The target is a tail assembly chaperone from Kostyavirus, and the sequence used here may represent just one domain of the protein.

Target sequence: MELPGSHHQGARGRGPKLLEAVRLLREYAAEIEVDLALKNIDIFDWYNFTKRKDGAPKLSSRRLLNIVYGGLDDKSVTKTAMREGDWSPEEYAQAATVNELRLLRADQAAISGRSFDVNLMKSPAQLKAEMEESQVKSRIQERISKQLNKGRR

The binder is a minibinder of 88 residues, with this starting sequence: SNGKTPAELQREAQILGQYGRMLLEYGQDDSADDIFLILREIVKISDDPEARENFLQNLLKAAEKKSPEFQKNVQEGVAKMKAELAAQ

Modelled complex:
Amino acid sequence: MELPGSHHQGARGRGPKLLEAVRLLREYAAEIEVDLALKNIDIFDWYNFTKRKDGAPKLSSRRLLNIVYGGLDDKSVTKTAMREGDWSPEEYAQAATVNELRLLRADQAAISGRSFDVNLMKSPAQLKAEMEESQVKSRIQERISKQLNKGRR
Amino acid sequence: SNGKTPAELQREAQILGQYGRMLLEYGQDDSADDIFLILREIVKISDDPEARENFLQNLLKAAEKKSPEFQKNVQEGVAKMKAELAAQ
């Protein structure tokens, strides 16, 4: 039986931890500093190569990545920034439950010859995508209208 | 667009230097291609061409104190980074 993390490669196929840490901190340094401080971990132990008495790193790149990806709450500042304000997994699960119940009510209403307004919950990501699509359509319509009006001069 | 104060520019250069030290300490087993990718991320900290060039030169100098294989990989990674910057 193969463990989830071991199907990638052997000991050398994991990619460089330093590269991933640099990518992460370049984008989320402030958020990570806050979340680590709440755990009484000083991000400057990574930056300054702080060593324990046995000479091992006090905060290694590996440990930093493990904390950020596996140790932070879904509602932490860093995780929230990574989602760009979108719902957490728990919020998606709750909305899915509500939406299934609303669809069931619509089915029940249809059986009895009634209507029920199925106002389904949409995530911030869905609303953002719909707004961006609407803006693109409006700009296309404006360009078409301007071109048609130029022809009427 | 670079309305940054001298203090902000100095802080960016200081952060570049810290990431260079991170690469020298932790990147000894990385290939030249991986070093190039790390350098590409690091230089995004500052858009000042002089700060980027000083960073790359300081890195090359510091790498002279490292193993011959690591020095070679740093030289190749820096050469790739410089080529990409020159193509901008």

The site is a mostly helical surface, formed largely by target residues between G15 and A29, between F44 and F49, and between S61 and L65. All structures and binding outcomes described here are computed predictions, and none comes from an experiment. At the outset, the binder cannot be placed on the target with confidence. Each round makes one change to the best design so far, called the incumbent.

Round 1 changes Q to E at position 18, in the binder's first helix. Predicted affinity is compromised. The change replaces a neutral amide with a negative charge of similar size, but neither version docks reliably, so no contact can explain the decline. The starting design remains the incumbent.

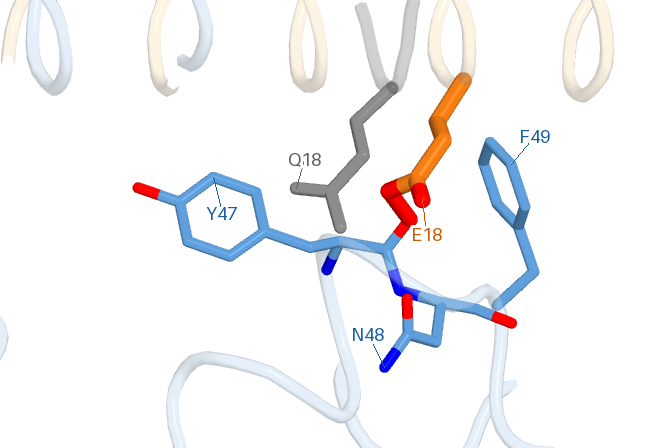
Q to E at binder position 18, with the old side chain in gray, the new one in orange, and target Y47, N48 and F49 in blue. Throughout, dashed lines are the polar contacts of just the one model drawn; the text follows the consensus of the predictions, so the two can differ.

Round 2 changes I to R at position 15, also in the first helix. With this change, predicted binding improves. The binder now settles into a defined pose, in which the arginine grazes target L25 and R26. A long, polar side chain may suit this position better than a branched hydrophobic one, although such light contact hardly accounts for the gain. The variant becomes the incumbent.

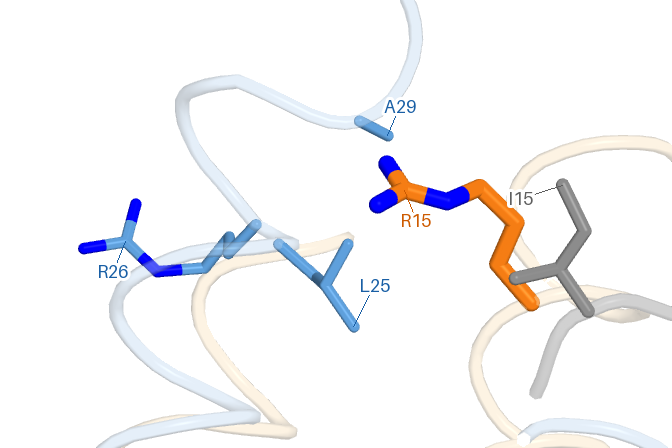
I to R at binder position 15, near target L25, R26 and A29.

Round 3 changes R to K at position 21 of the first helix. Predicted binding by this variant resembles that of the incumbent. Both residues lie against target F49, and both offer its ring a long aliphatic stem ending in a positive charge, which probably makes them interchangeable here. The arginine stays.

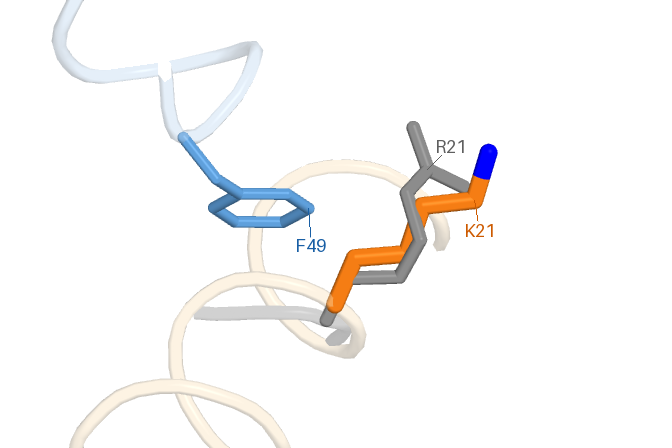
R to K at binder position 21, beside target F49.

Round 4 changes I to T at position 45, in the second helix. Modelled with the target, the variant appears to be a stronger binder. Isoleucine rests against target R26, whereas the smaller threonine only brushes it. Elsewhere, binder Y19 loses its hydrogen bond and packing with target Y47. Lost contacts do not explain a gain, though a small polar group may be easier to accommodate beside the charged arginine. The change is carried forward.

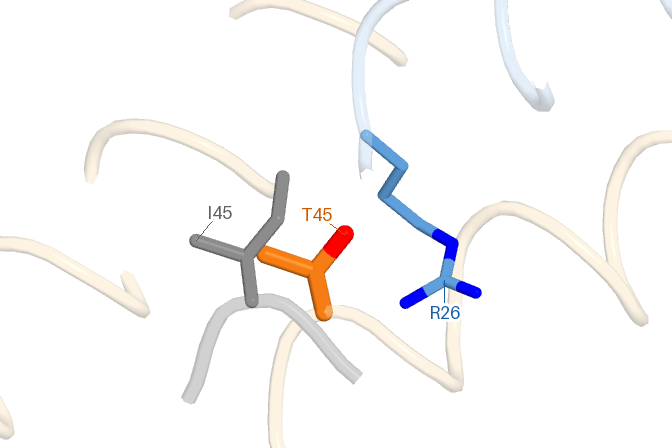
I to T at binder position 45, beside target R26.

Round 5 changes Y to L at position 26 of the first helix. Upon this change, the complex is predicted to form far less readily. The tyrosine lies against target F49, and with leucine the binder has no dependable pose. Leucine is hydrophobic, but it lacks the tyrosine's reach, flat ring and hydroxyl, any of which could matter. The tyrosine stays.

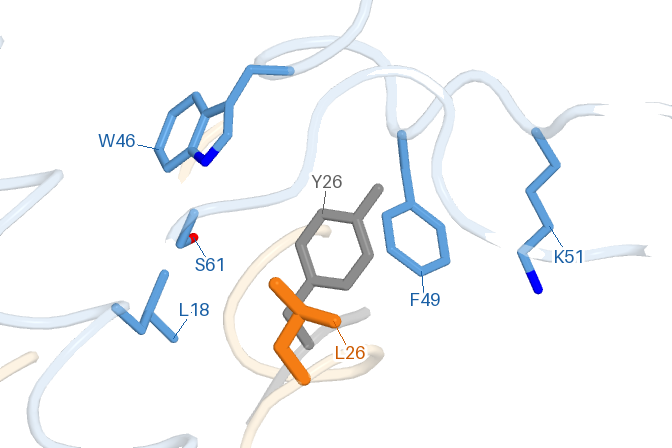
Y to L at binder position 26, with target L18, W46, F49 and S61.

Round 6 changes E to D at position 25 of the first helix. Predicted affinity drops. Aspartate still meets target F49, as glutamate does, but the surrounding contacts shift. Binder M22 leaves F49, and binder D34 and I38 leave target P16. Binder Y19 gains packing on target Y47 and a hydrogen bond to the backbone of target R26, apparently without making up the loss. Since the charge is unchanged, the shorter side chain, or aspartate's weaker preference for helices, is the likely cause. The incumbent stands.

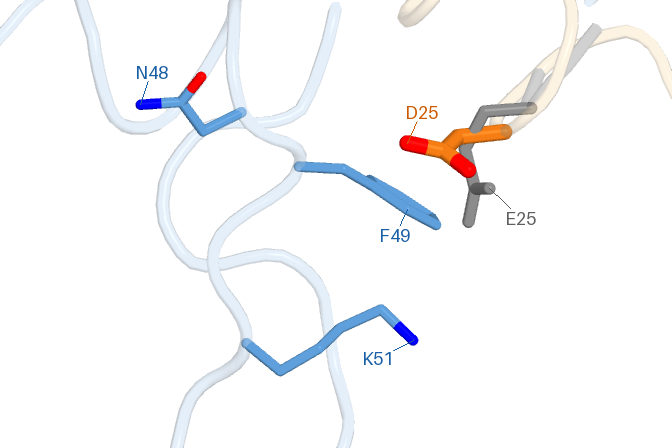
E to D at binder position 25, near target N48, F49 and K51.

Round 7 returns to position 26 and changes Y to F. With phenylalanine, predicted binding weakens sharply. The ring that lies against target F49 is preserved and only the hydroxyl is removed, yet the pose becomes uncertain. Together with the leucine result, this suggests that the hydroxyl matters. It has no evident hydrogen bond to the target, so its role is unexplained. Tyrosine is retained.

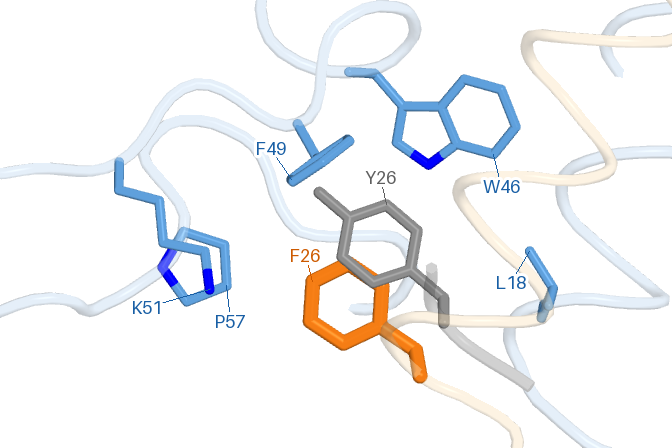
Y to F at binder position 26, with target L18, W46 and F49.

Round 8 changes M to F at position 22 of the first helix. Predicted binding by the variant trails far behind that of the incumbent. Methionine nestles among target W46, Y47 and F49, while phenylalanine leaves the binder without a reliable placement. An aromatic residue might seem a natural partner for these rings, but it is probably too bulky and rigid for a space that a flexible chain can fill. Methionine stays.

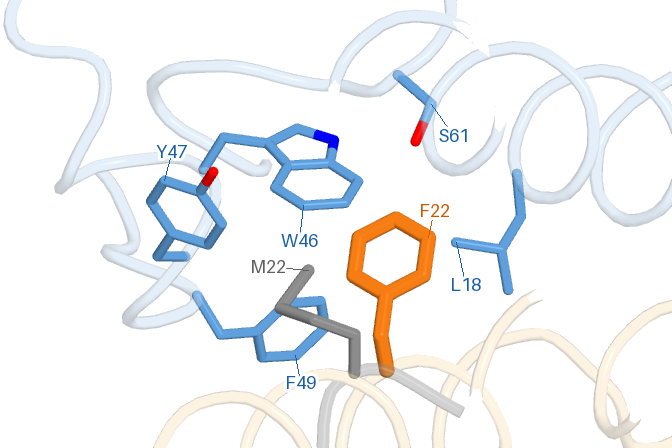
M to F at binder position 22, among target W46, Y47 and F49.

Round 9 changes E to L at position 25. In the modelled complex, this variant appears to be a much weaker binder. Glutamate contacts target F49, but offering that ring a hydrophobic partner costs the binder its defined pose. Aspartate keeps the charge and does less harm, so the position seems to need both a polar tip and sufficient length. The change is discarded.

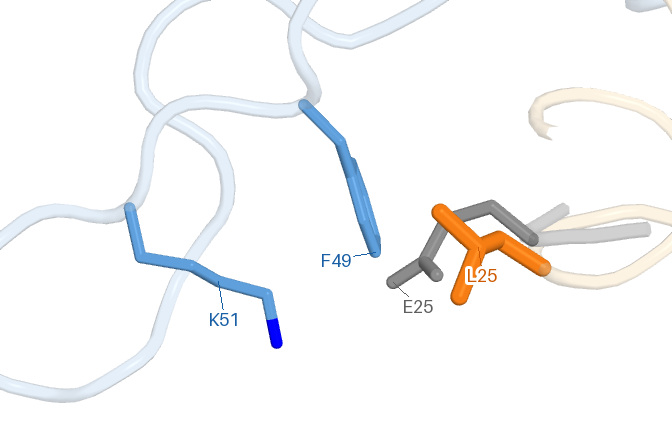
E to L at binder position 25, near target F49 and K51.

Round 10 changes E to D at position 41, in the second helix. The complex is expected to form far less readily. Glutamate lies along target L19, V22 and R23, forms salt bridges with target R23 and R26, and has a backbone hydrogen bond with R26. With aspartate, no convincing pose remains. A side chain shorter by one methylene probably cannot span the hydrophobic residues and still reach the arginines. Glutamate stays.

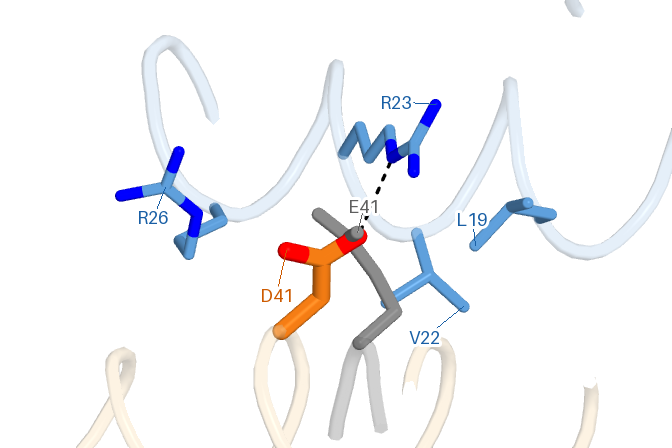
E to D at binder position 41, with target L19, V22, R23 and R26.

Round 11 changes D to E at position 34 of the second helix. Predicted affinity is severely compromised. Aspartate sits against target P16, and with glutamate the docking becomes unreliable. The charge is the same, so the extra length may be hard to fit where the binder approaches the proline in this pose. The incumbent is unchanged.

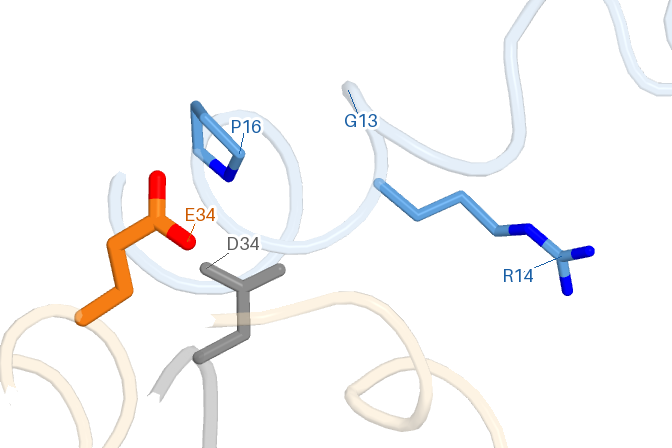
D to E at binder position 34, near target G13, R14 and P16.

Round 12 changes D to S at position 30, in the loop between the first and second helices. With serine, predicted binding improves. Aspartate rests on target P16, whereas serine skims target G13, R14 and G15, and the whole pose shifts. Binder R15 now packs against target Y47, and binder Q18 packs against target W46 and hydrogen bonds to its backbone. Binder M22, E25 and Y26 all leave target F49. The small, neutral residue seems to help by allowing a different seating more than through contacts of its own. This variant becomes the incumbent.

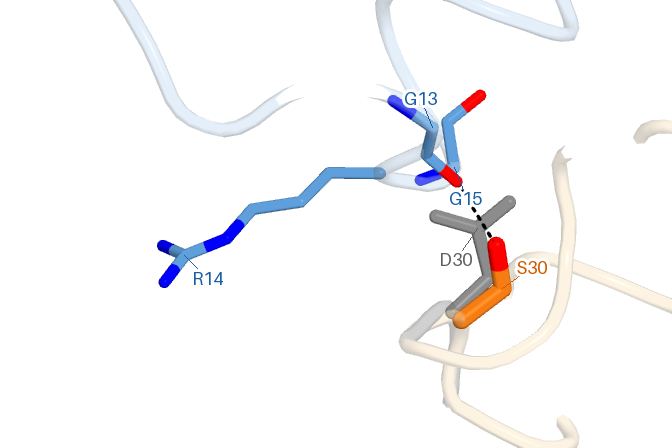
D to S at binder position 30, near target G13, R14 and G15, with the old binder laid onto the new pose.

Round 13 changes Q to A at position 18. Predicted binding by the variant surpasses that of the incumbent. Alanine keeps the packing against target W46 and Y47 but gives up glutamine's hydrogen bond to the W46 backbone, which gains a bond from binder R21. Binder M22 picks up target A21 and V22, while binder Y19 loses its contact with V22 and its hydrogen bond to the backbone of target R26. A small, helix-favoring residue plausibly lets the helix sit more snugly against the aromatic rings. The change is kept.

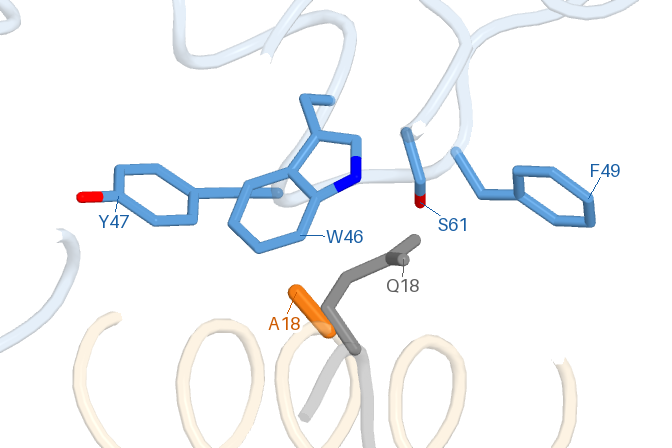
Q to A at binder position 18, beside target W46 and Y47.

Round 14 changes M to L at position 22. The modelled variant appears to bind about as well as the incumbent. Methionine now occupies a hydrophobic pocket lined by target L18, A21, V22, L25, W46 and L65. Leucine touches only L18 and W46, and binder Y26 gains a contact with target E2. An aliphatic residue of moderate size seems sufficient, even without reaching the whole lining. Methionine is retained.

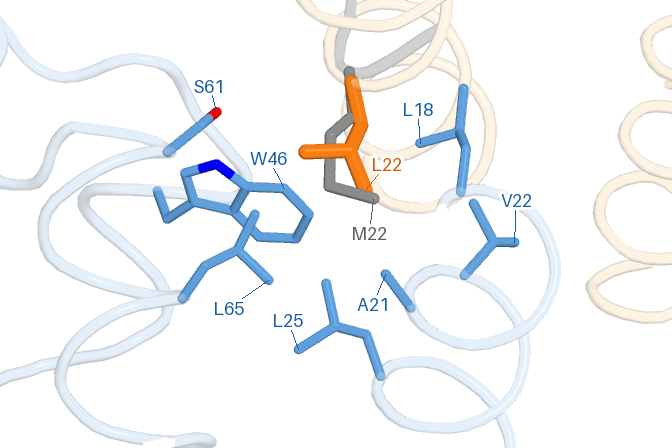
M to L at binder position 22, among target L18, A21, V22, L25, W46 and L65.

Round 15 changes Q to L at position 14 of the first helix. Upon this change, the complex is predicted to form about as readily as before. Glutamine hydrogen bonds to target N48, while leucine simply rests against it, and binder R15 gains a hydrogen bond to the backbone of target R26. The bond to N48 thus appears replaceable. The incumbent keeps its glutamine.

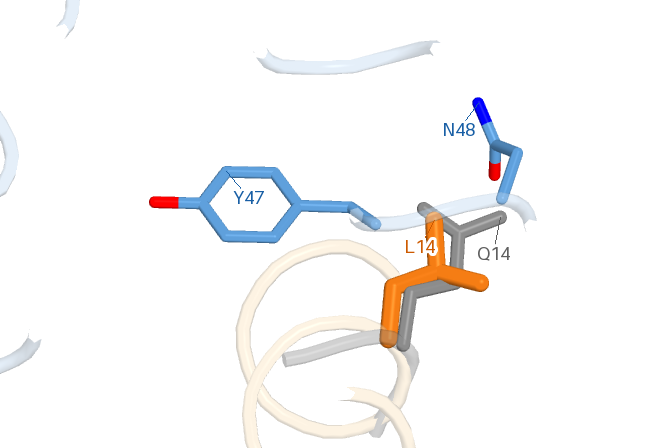
Q to L at binder position 14, near target Y47 and N48.

Round 16 changes E to Q at position 41. Predicted affinity is essentially unaltered. Glutamine loses the salt bridges to target R23 and R26 and the contact with target V22, but it still lies along L19 and R23 and hydrogen bonds to R26. It also removes a negative charge close to target E27, and binder Y19 regains its bond to the R26 backbone. Set beside the aspartate result in the earlier pose, this suggests that length matters more than charge. Glutamate stays.

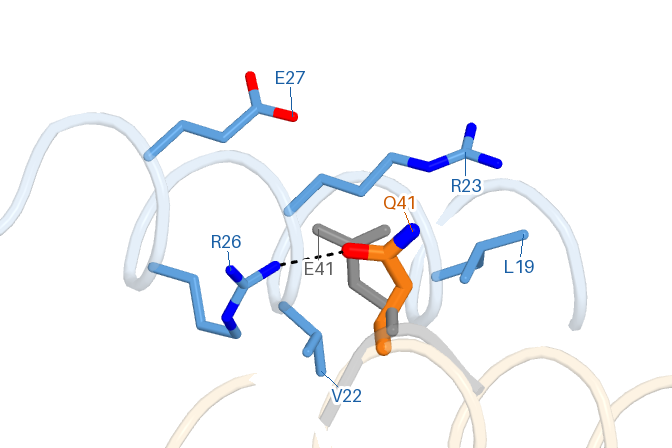
E to Q at binder position 41, with target L19, V22, R23, R26 and E27.

Round 17 again changes D to E at position 34, now in the shifted pose. With glutamate, predicted binding holds steady. Aspartate only grazes target G15, glutamate has no lasting contact with the target, and binder D29 gains a hydrogen bond to the backbone of target M1. The change that was so damaging in round 11 is probably harmless because position 34 no longer presses on target P16. A position's tolerance can depend on the pose. The incumbent stands.

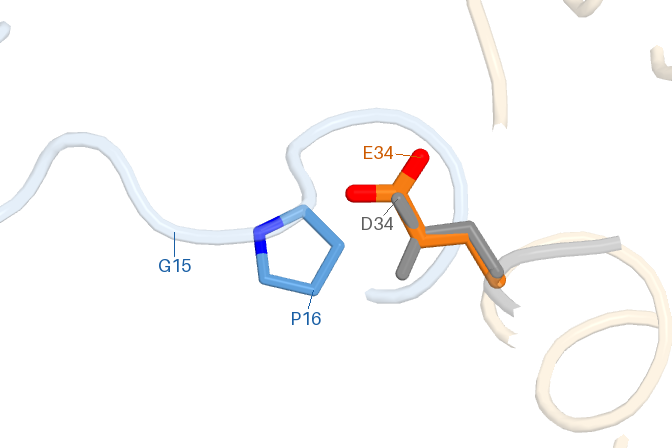
D to E at binder position 34, near target G15 and P16.

The best design overall is the one from round 13, which combines I to R at position 15, Q to A at position 18, D to S at position 30 and I to T at position 45. It is predicted to bind far better than the starting design, through a confidently modelled interface.

Final sequence: SNGKTPAELQREAQRLGAYGRMLLEYGQDSSADDIFLILREIVKTSDDPEARENFLQNLLKAAEKKSPEFQKNVQEGVAKMKAELAAQ

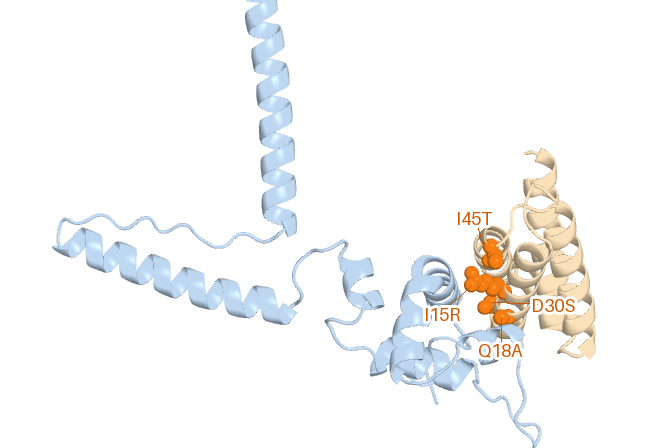
The final complex, with the target in pale blue, the binder in pale orange, and side chains that differ from the start as orange spheres.

The predictions favor a binder whose first helix covers the target's hydrophobic surface. Position 22 needs an aliphatic residue, methionine or leucine, for the pocket around target L18 and W46, and position 18 does best with a small alanine against target W46 and Y47. Binder Y19 packs on target L25, R26 and W46, and binder Y26 on target L18 and L65. Long polar residues border this core: binder R15 rests on target Y47, binder R21 bonds to the W46 backbone and lies against target F49, and binder E25 bonds to target S61.

On the second helix, binder I38 covers target L18 and L19, and position 41 needs the reach of glutamate or glutamine to meet target R23 and R26. Small polar residues are preferred at positions 30 and 45. The predictions argue against glutamate at 18, phenylalanine at 22, aspartate or leucine at 25, leucine or phenylalanine at 26, aspartate at 41, and glutamate at 34 when that position lies against target P16. All of these penalties come from designs before the pose shifted, so they may not all carry over to the final interface.